# A nanobody against 7,8-dihydroneopterin aldolase

The starting design is a nanobody modelled against 7,8-dihydroneopterin aldolase from Muribaculaceae, with its CDR loops and part of its framework lying across the target's strands and neighbouring loops. Every structure here, and every gain, loss or tie, is a computational estimate rather than a measurement.

Target: MKLTVSVDRMRLFARHGVSGQERRTGNLFEVSLTVSCPGAIEGAEADDLAHTVSYADLTELIRSEMSVPSQLIEHVAWRIARRVVADFPAVDAGSVTVSKLTPPCGAEMAAASVTLRWP

Starting design: QVQLVESGGGLVQAGGSLRLSCAASERLSSFAFMGWFRQAPGKEREFVAAIVISDGNTDYADSVKGRFTISRDNNKNTISLQMNSLKPEDTAVYYCAAQRESDLGRSGPENYHWGQGTQVTVSS

Folding the sequences together gives this model.
């Protein structure tokens, strides 16, 4: 039996981008984060919050990291993943996707995205 | 055609407060985000604050964090910027900006709709 906790398509305004103009004007982003928590099954069985990973804590982590401008969305994804590993020792695997919703690349598309998975 | 009209600018002494408003010509729910930018003479337009309309997530420039608060009123189709502890370096023309949900995914230069601006002057 496998338990995962997810934040799905959290929408944020943030200032990530290679060009200075992108960082000055900002962009809309969506972040999805899924984490695997093998030990959380006991908390789910017992209705016990103390043995779970809170998705509220995950959303605050995402908001905090997204508020620091970066050139590369890969770097933002890496910072989120590193903080999950450091702050949530019960997590043994995860996946984070950072999507830019209006990418300035000369094509119409729903988004430009980076996904980082670990281990 | 989106129209954004700013109001509430003026002259204020350092340490004072102002509240800016921006009225939109359509329901706020048609926008993905709304926000405030500012431009001082001889400088590039810079980000001040933004609010994501669907869930209320906000972001602030470091220079205004803790002093400025963006808010929305869906009933009046307005966003506001409460500016406290104003400093002379806050002197600028303040612009309301918005991006429609339907404009997401388009390529090319930035697709924001802009107001005409309101002057804020902070004297020492």
């Amino acid at each position: 039996m496998k338990l995962t906790v997810s934040v799905d398509r959290m929408r944020l305004f943030a200032r990530h981008g290679v060009s200075g103009q992108e960082r000055r004007t900002g962009n809309l982003f969506e972040v999805s984060l899924t984490v695997s928590c093998p030990g959380a099954i006991e908390g789910a069985e017992a209705d016990d919050l103390a043995h779970t990973v809170s998705y509220a804590d995950l959303t605050e982590l995402i908001r905090s990291e997204m508020s620091v401008p970066s050139q590369l969305i890969e770097h933002v994804a890496w910072r989120i993943a590193r903080r999950v590993v450091a702050d949530f020792p019960a997590v043994d695997a995860g996946s984070v996707t950072v999507s830019k919703l209006t990418p300035p690349c000369g094509a119409e598309m729903a988004a430009a995205s980076v996904t980082l998975r670990w281990p | 055609q989106v129209q954004l009209v700013e109001s509430g600018g003026g002259l204020v002494q350092a340490g004072g407060s102002l509240r800016l408003s921006c009225a939109a010509s359509e329901r706020l729910s048609s926008f993905a985000f709304m926000g405030w930018f500012r431009q001082a003479p001889g400088k590039e337009r810079e980000f001040v604050a933004a609010i994501v309309i669907s869930d209320g997530n906000t972001d602030y420039a470091d220079s205004v964090k803790g002093r400025f608060t963006i808010s929305r009123d869906n009933n009046k189709n307005t966003i506001s910027l409460q500016m406290n502890s104003l400093k002379p370096e806050d002197t600028a023309v303040y612009y309301c900006a918005a991006q429609r949900e339907s404009d997401l995914g388009r390529s090319g230069p930035e697709n924001y709709h802009w107001g005409q601006g309101t002057q804020v002057t902070v004297s020492s």

Numbering runs sequentially along each chain, not by an antibody scheme. The binder's Phe33, Phe47, Ala50 and Val52 surround target Phe13. Salt bridges join binder Glu44, Asp59 and Glu101 to target Arg24, Arg15 and Arg11, respectively. In CDR3, Leu104 rests on target Leu28 and Thr102, while Gly105 forms backbone hydrogen bonds with target Leu101 and Met109.

Each variant carries several binder mutations and is compared with the parent, the best design so far.

## Around target Arg11 and Phe13

The first variant combines Ala50Thr, Val52Trp and Asp55Glu in CDR2. Ala50 packs on target Phe13, Val52 lies along target Arg11 to Phe13, and Asp55 grazes Arg11. It comes out far behind in the prediction. No reliable pose emerges, so crowding by the larger side chains is only a guess.

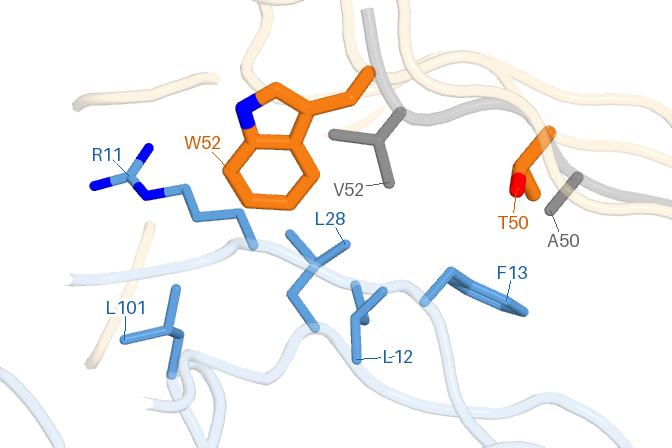
Val52Trp and Ala50Thr near target Arg11, Phe13 and Leu28, with old side chains gray, new ones orange and target residues blue. Throughout, dashed lines are the polar contacts of just the one model drawn; a bond that most other predictions lack is treated as absent in the text.

Next come Phe33Leu, Asp55Asn and Ser107Pro. Phe33 in CDR1 contacts target Phe13 and Leu28, Asp55 skims target Arg11, and Ser107 in CDR3 meets target Gly106. This variant comes out ahead and becomes the parent. The pose shifts: Leu33 keeps both partners, Asn55 hydrogen-bonds to the Arg11 backbone, and Pro107 lies against target Glu22. Binder Gly108 gains a hydrogen bond to target Thr25, though Gly105 loses its bond to target Met109. The amide's ability to donate a hydrogen bond and proline's stiffness may both help.

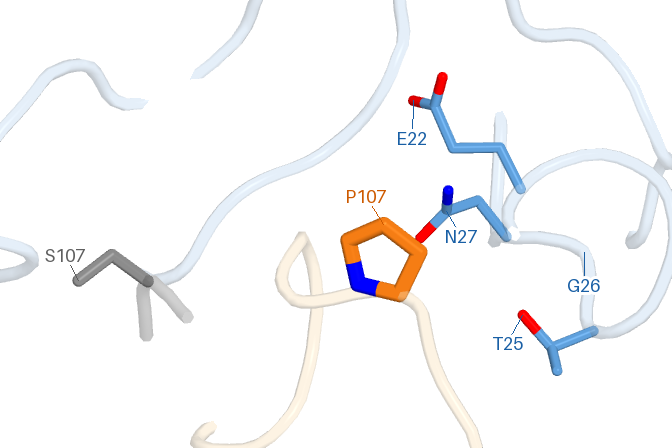
Ser107Pro near target Glu22 and Thr25, with the old binder laid onto the new pose.

Asn57Ser, Glu101Gly and Pro107Asn alter the residue that hydrogen-bonds to target Arg63 and the Arg11 backbone, the salt bridge to Arg11, and the proline on target Glu22. The prediction puts this variant far behind. Ser57 and Asn107 only brush the target, and Gly101 has no steady contact. Losing the charge pair is a plausible cause, though not a separable one.

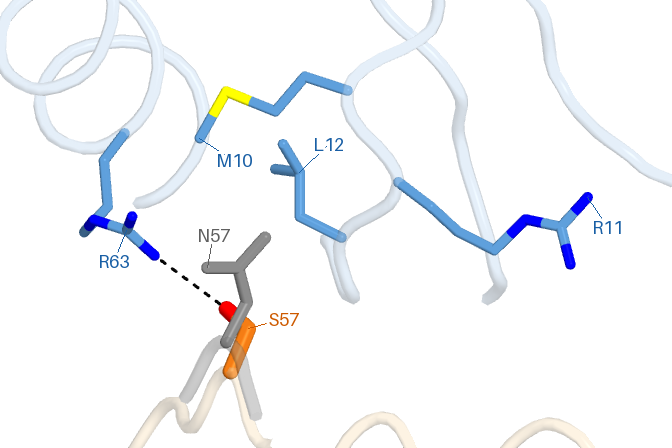
Asn57Ser beside target Met10, Arg11 and Arg63.

Asp59Val and Gly105Tyr replace an aspartate paired with target Arg15 and a glycine bonded to the backbone of target Leu101. The result falls far behind the parent. Val59 packs on target Phe13, and Tyr105 on target Leu101, Met109 and Ala110, but both polar links vanish, as does binder Gly108's bond to target Thr25. The added packing apparently cannot compensate.

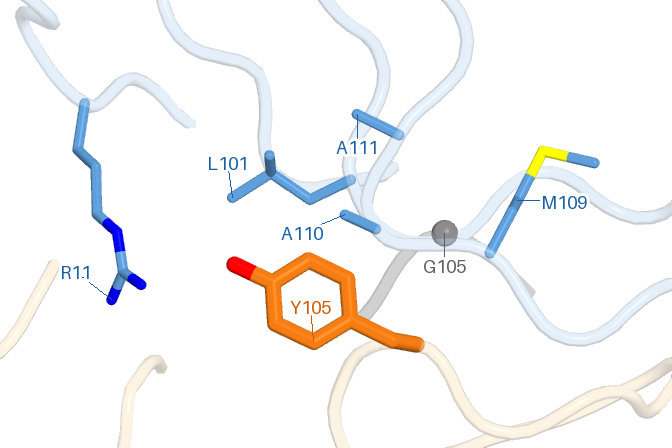
Gly105Tyr near target Leu101, Met109 and Ala110, with the old binder laid onto the new pose.

Val52Ile enlarges a residue touching target Arg11, Leu12 and Leu28, while Ser54Glu changes one that barely reaches Arg11. Together they come out far behind in the prediction. Ile52 adds target Phe13 to its contacts and Glu54 forms a salt bridge with Arg11, so the contacts do not explain the loss.

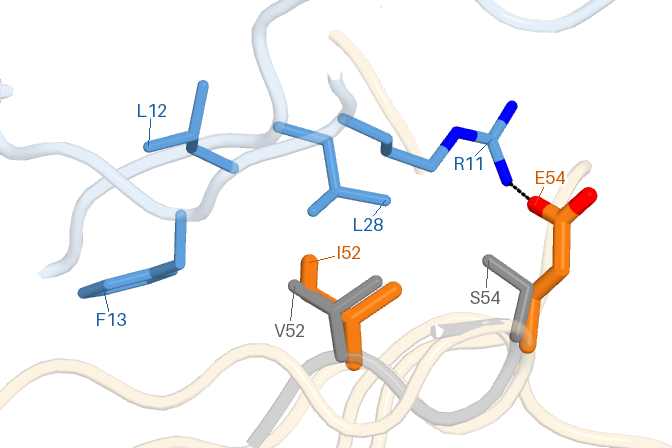
Val52Ile and Ser54Glu against target Arg11, Leu12, Phe13 and Leu28.

Ala50Ile and Glu101Ser change the alanine on target Phe13 and the glutamate paired with target Arg11. This variant also lands far behind. Ile50 still meets Phe13, but Ser101 holds no contact, and binder Asp59 loses its bridge to target Arg15. The missing charge pairs could account for this, as could excess bulk at position 50.

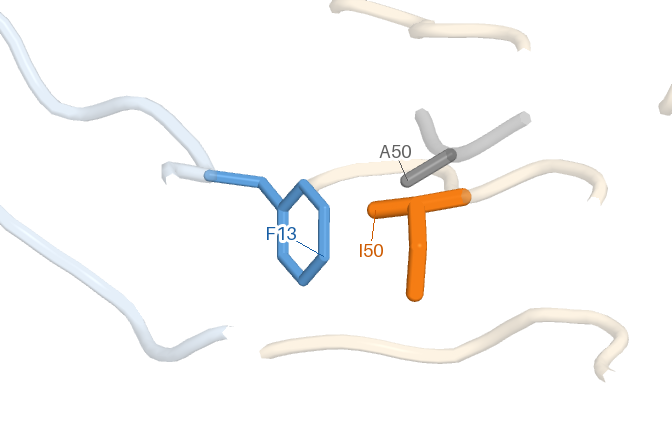
Ala50Ile beside target Phe13.

## CDR3 and the edge of CDR2

In Asn55Thr, Ser102Ile and Pro107Ser, the old residues respectively bond to the backbone of target Arg11, graze target Pro103 and rest on target Glu22. The combination comes out far behind. Thr55 loses the hydrogen bond, Ile102 finds no steady partner, and Ser107 still touches Glu22. Threonine may be too short to stand in for the amide, and serine may loosen the loop.

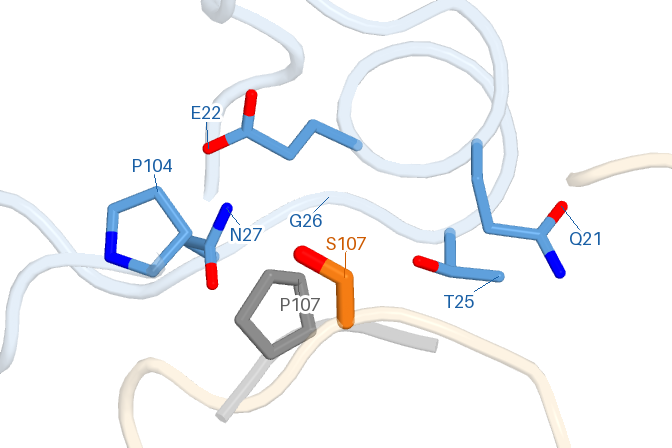
Pro107Ser near target Gln21, Glu22 and Thr25.

Another variant brings Ala32Ile, Asn57Trp and Pro107His. Ala32 in CDR1 lightly touches target Arg11 and Leu28, Asn57 bonds to Arg11 and Arg63, and Pro107 meets target Glu22. In the prediction it trails far behind. Ile32 packs on Leu28 and Trp57 on target Met10 and Arg63, but His107 loses contact. Binder Gly105 and Gly108 give up their hydrogen bonds to target Leu101 and Thr25, suggesting that CDR3 is unsettled.

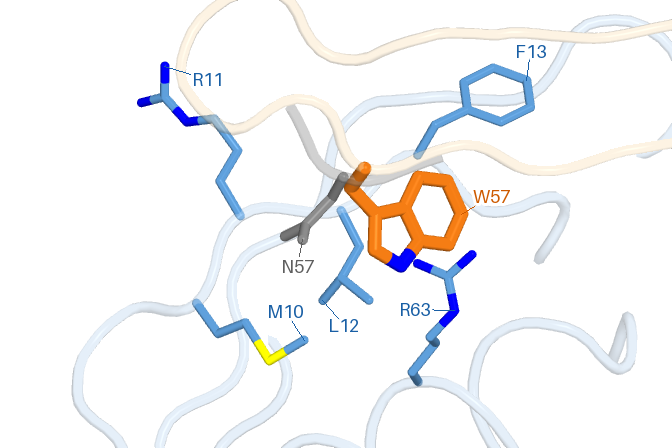
Asn57Trp near target Met10, Arg11 and Arg63.

Asn55Trp, Leu104Val and Pro107Leu replace residues contacting the target's Arg11 backbone, Leu28 and Glu22, respectively. They finish far behind the parent. Trp55 spreads over target Arg9 to Arg11 and Val104 touches target Leu28 and Leu101, while Leu107 has no steady partner. The same CDR3 hydrogen bonds disappear, perhaps because the proline helped shape the loop.

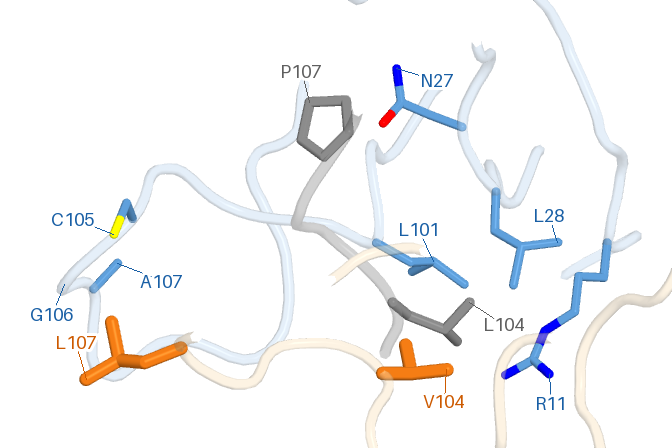
Leu104Val and Pro107Leu near target Asn27, Leu28 and Leu101.

Glu101Ile and Ser102Tyr change the salt-bridge partner of target Arg11 and its neighbour, which skims target Pro103. The prediction leaves the pair far behind, with no dependable pose. Isoleucine cannot balance arginine's charge, which fits the earlier replacements of Glu101, although the tyrosine may contribute.

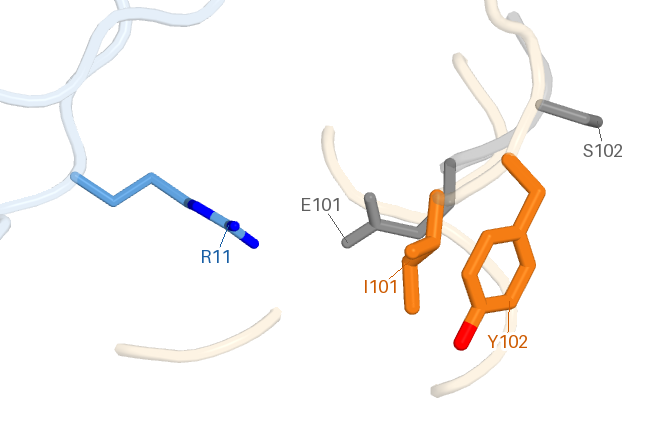
Glu101Ile and Ser102Tyr with target Arg11.

Asn57Ile and Asn111Ala replace the CDR2 residue bonded to target Arg11 and Arg63 and a CDR3 residue with no steady contact. This variant comes out ahead in the prediction and is the new parent. Ile57 trades its hydrogen bonds for packing on target Met10, while Ala111 stays clear of the target. A medium-sized hydrophobic side chain may suit this spot better than serine or tryptophan, but the alanine could share the credit.

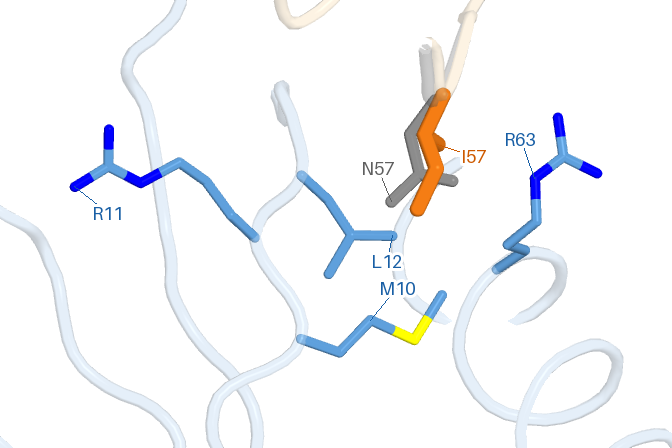
Asn57Ile beside target Met10, Arg11 and Arg63.

## Along the target's strands and loops

Ser102Lys, Leu104Phe and Tyr112Asp all fall in CDR3. Ser102 grazes target Pro103, Leu104 nestles against target Leu28, Leu101 and Thr102, and Tyr112 packs on target Thr25 and bonds to its backbone. The variant comes out far behind, and no trustworthy pose is found. Phenylalanine may not fit the leucine's space, and aspartate lacks tyrosine's reach and packing surface.

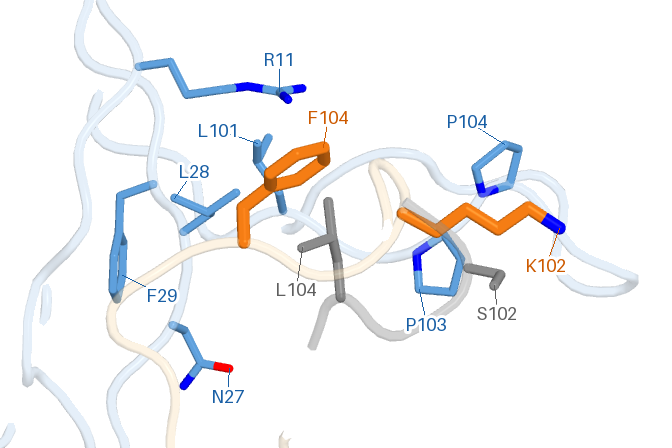
Leu104Phe and Ser102Lys near target Leu28, Leu101 and Pro103, with the variant laid onto the earlier design's pose.

Ser54Asp and Arg106Lys alter residues that just brush target Arg11 and Asn27, respectively. The prediction has this variant about level, and the parent stays. Asp54 still only grazes Arg11 and Lys106 has no steady contact, consistent with both lying at the margin.

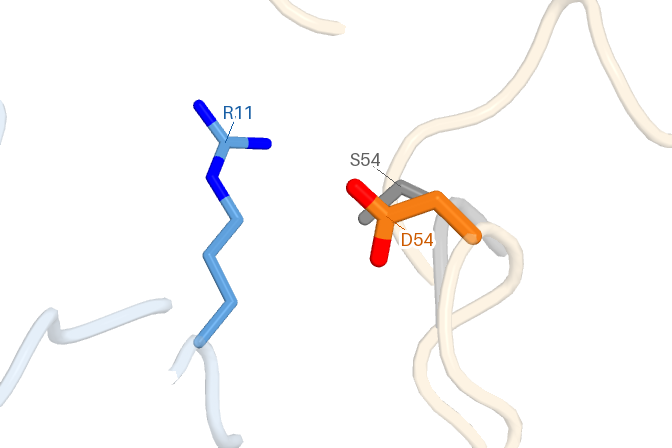
Ser54Asp beside target Arg11.

Val52Ile returns with Gly105Asp and Pro107Ala. In this parent, Val52 contacts target Arg11 and Leu12, Gly105 bonds to the backbone of target Leu101, and Pro107 skims target Gln21, Glu22 and Thr25. The variant comes out behind. Ile52 again reaches target Phe13, Ala107 loses contact, and Asp105 lies on target Pro103 and Pro104 without the backbone bond. As with tyrosine, a side chain at position 105 may hinder close approach of the backbones.

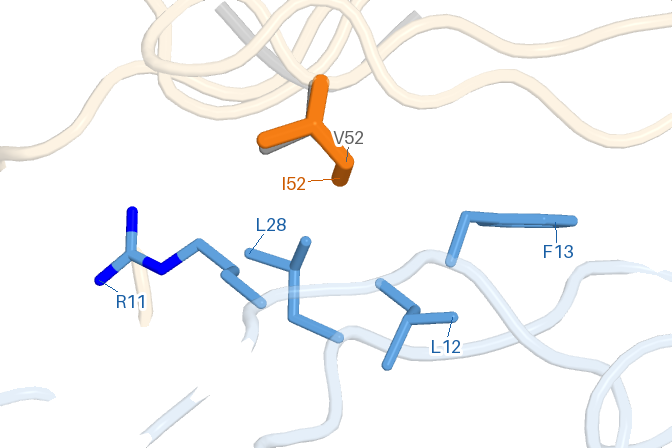
Val52Ile against target Arg11, Leu12 and Phe13.

Ile57Thr, Asp59Leu and Leu104Thr follow. Ile57 rests on target Met10, Asp59 now only brushes target Phe13, Arg15 and Ser67, and Leu104 contacts target Leu28, Leu101 and Thr102. The prediction places this set behind. Thr57 bonds to the backbone of target Arg11 and Leu59 packs on Phe13 and Ser67, but Thr104 loses Thr102, and binder Gly105 loses its bond to Leu101. As with valine, a shorter side chain at position 104 may seat the loop less well.

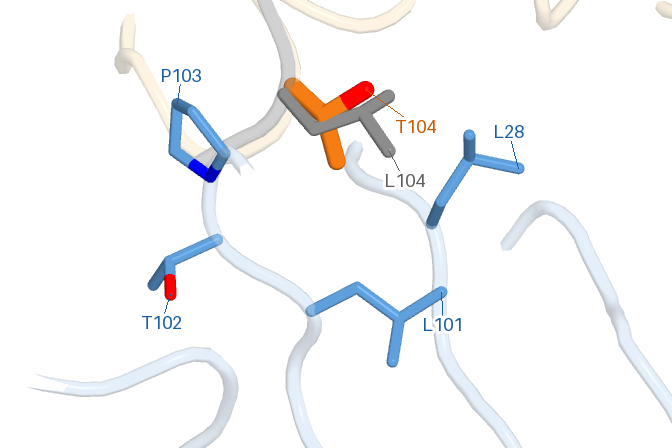
Leu104Thr near target Leu28, Leu101 and Thr102.

Ser54Asp and Arg106Lys reappear with Arg100Leu. Ser54 and Arg106 graze target Arg11 and Asn27, and Arg100 in CDR3 has no steady contact. This variant comes out ahead in the prediction and takes over as parent. Lys106 now packs on target Glu108. Binder Gly105 regains its backbone bond to target Met109, and binder Gly108 switches from target Thr25 to Thr102. Since the other mutations were neutral together, Arg100Leu makes the difference in this setting. Leu100 has no steady contact either, so it probably acts indirectly, through loop shape or reduced positive charge.

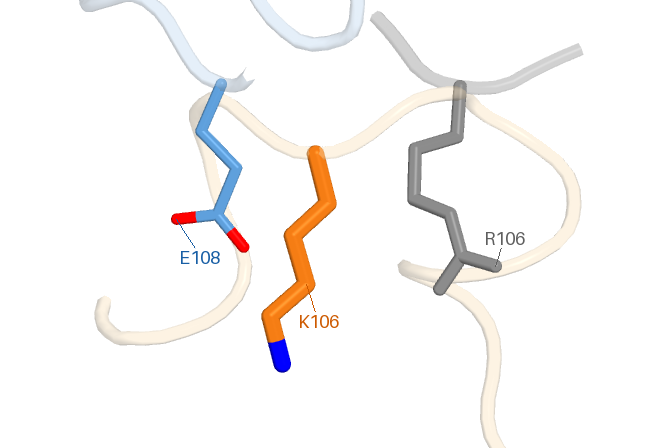
Arg106Lys beside target Glu108, with the old binder laid onto the new pose.

## The whole interface

That last variant is the best overall, far ahead of the start in the prediction and with a confidently modelled interface. It carries Phe33Leu, Ser54Asp, Asp55Asn, Asn57Ile, Arg100Leu, Arg106Lys, Ser107Pro and Asn111Ala.

Final design: QVQLVESGGGLVQAGGSLRLSCAASERLSSFALMGWFRQAPGKEREFVAAIVIDNGITDYADSVKGRFTISRDNNKNTISLQMNSLKPEDTAVYYCAAQLESDLGKPGPEAYHWGQGTQVTVSS

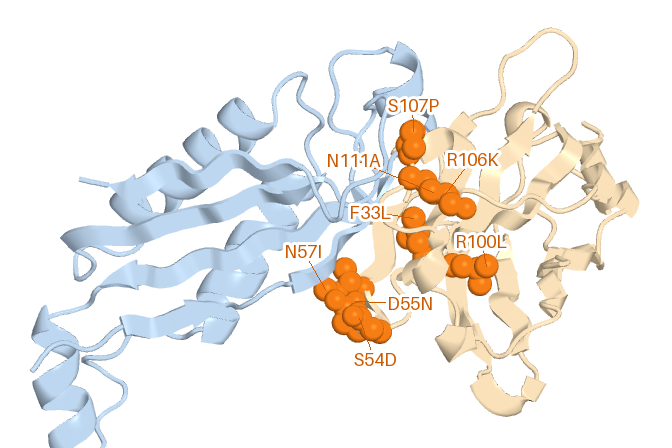
The final complex, with the target pale blue, the binder pale orange and side chains that differ from the start as orange spheres.

The predictions favor modest hydrophobic side chains around target Phe13 and Leu28: the binder's Leu33, Ala50, Val52 and Leu104, supported by framework Phe47. They also favor Ile57 against target Met10. The target's arginines are met by acidic partners, Glu101 for Arg11 and the never-varied Glu44 for Arg24, while binder Asn55 bonds to the Arg11 backbone and Phe37 and Tyr112 cover target Thr25.

In CDR3, the predictions favor Gly105 for backbone pairing with target Leu101 and Met109, proline at 107, and leucine over arginine at 100. They disfavor enlarging binder positions 50, 52 or 105, removing the charge at 101, and replacing Leu104 or Pro107, though each of these changes came with other mutations. Above all, they discourage adding side-chain packing at the expense of CDR3's backbone hydrogen bonds.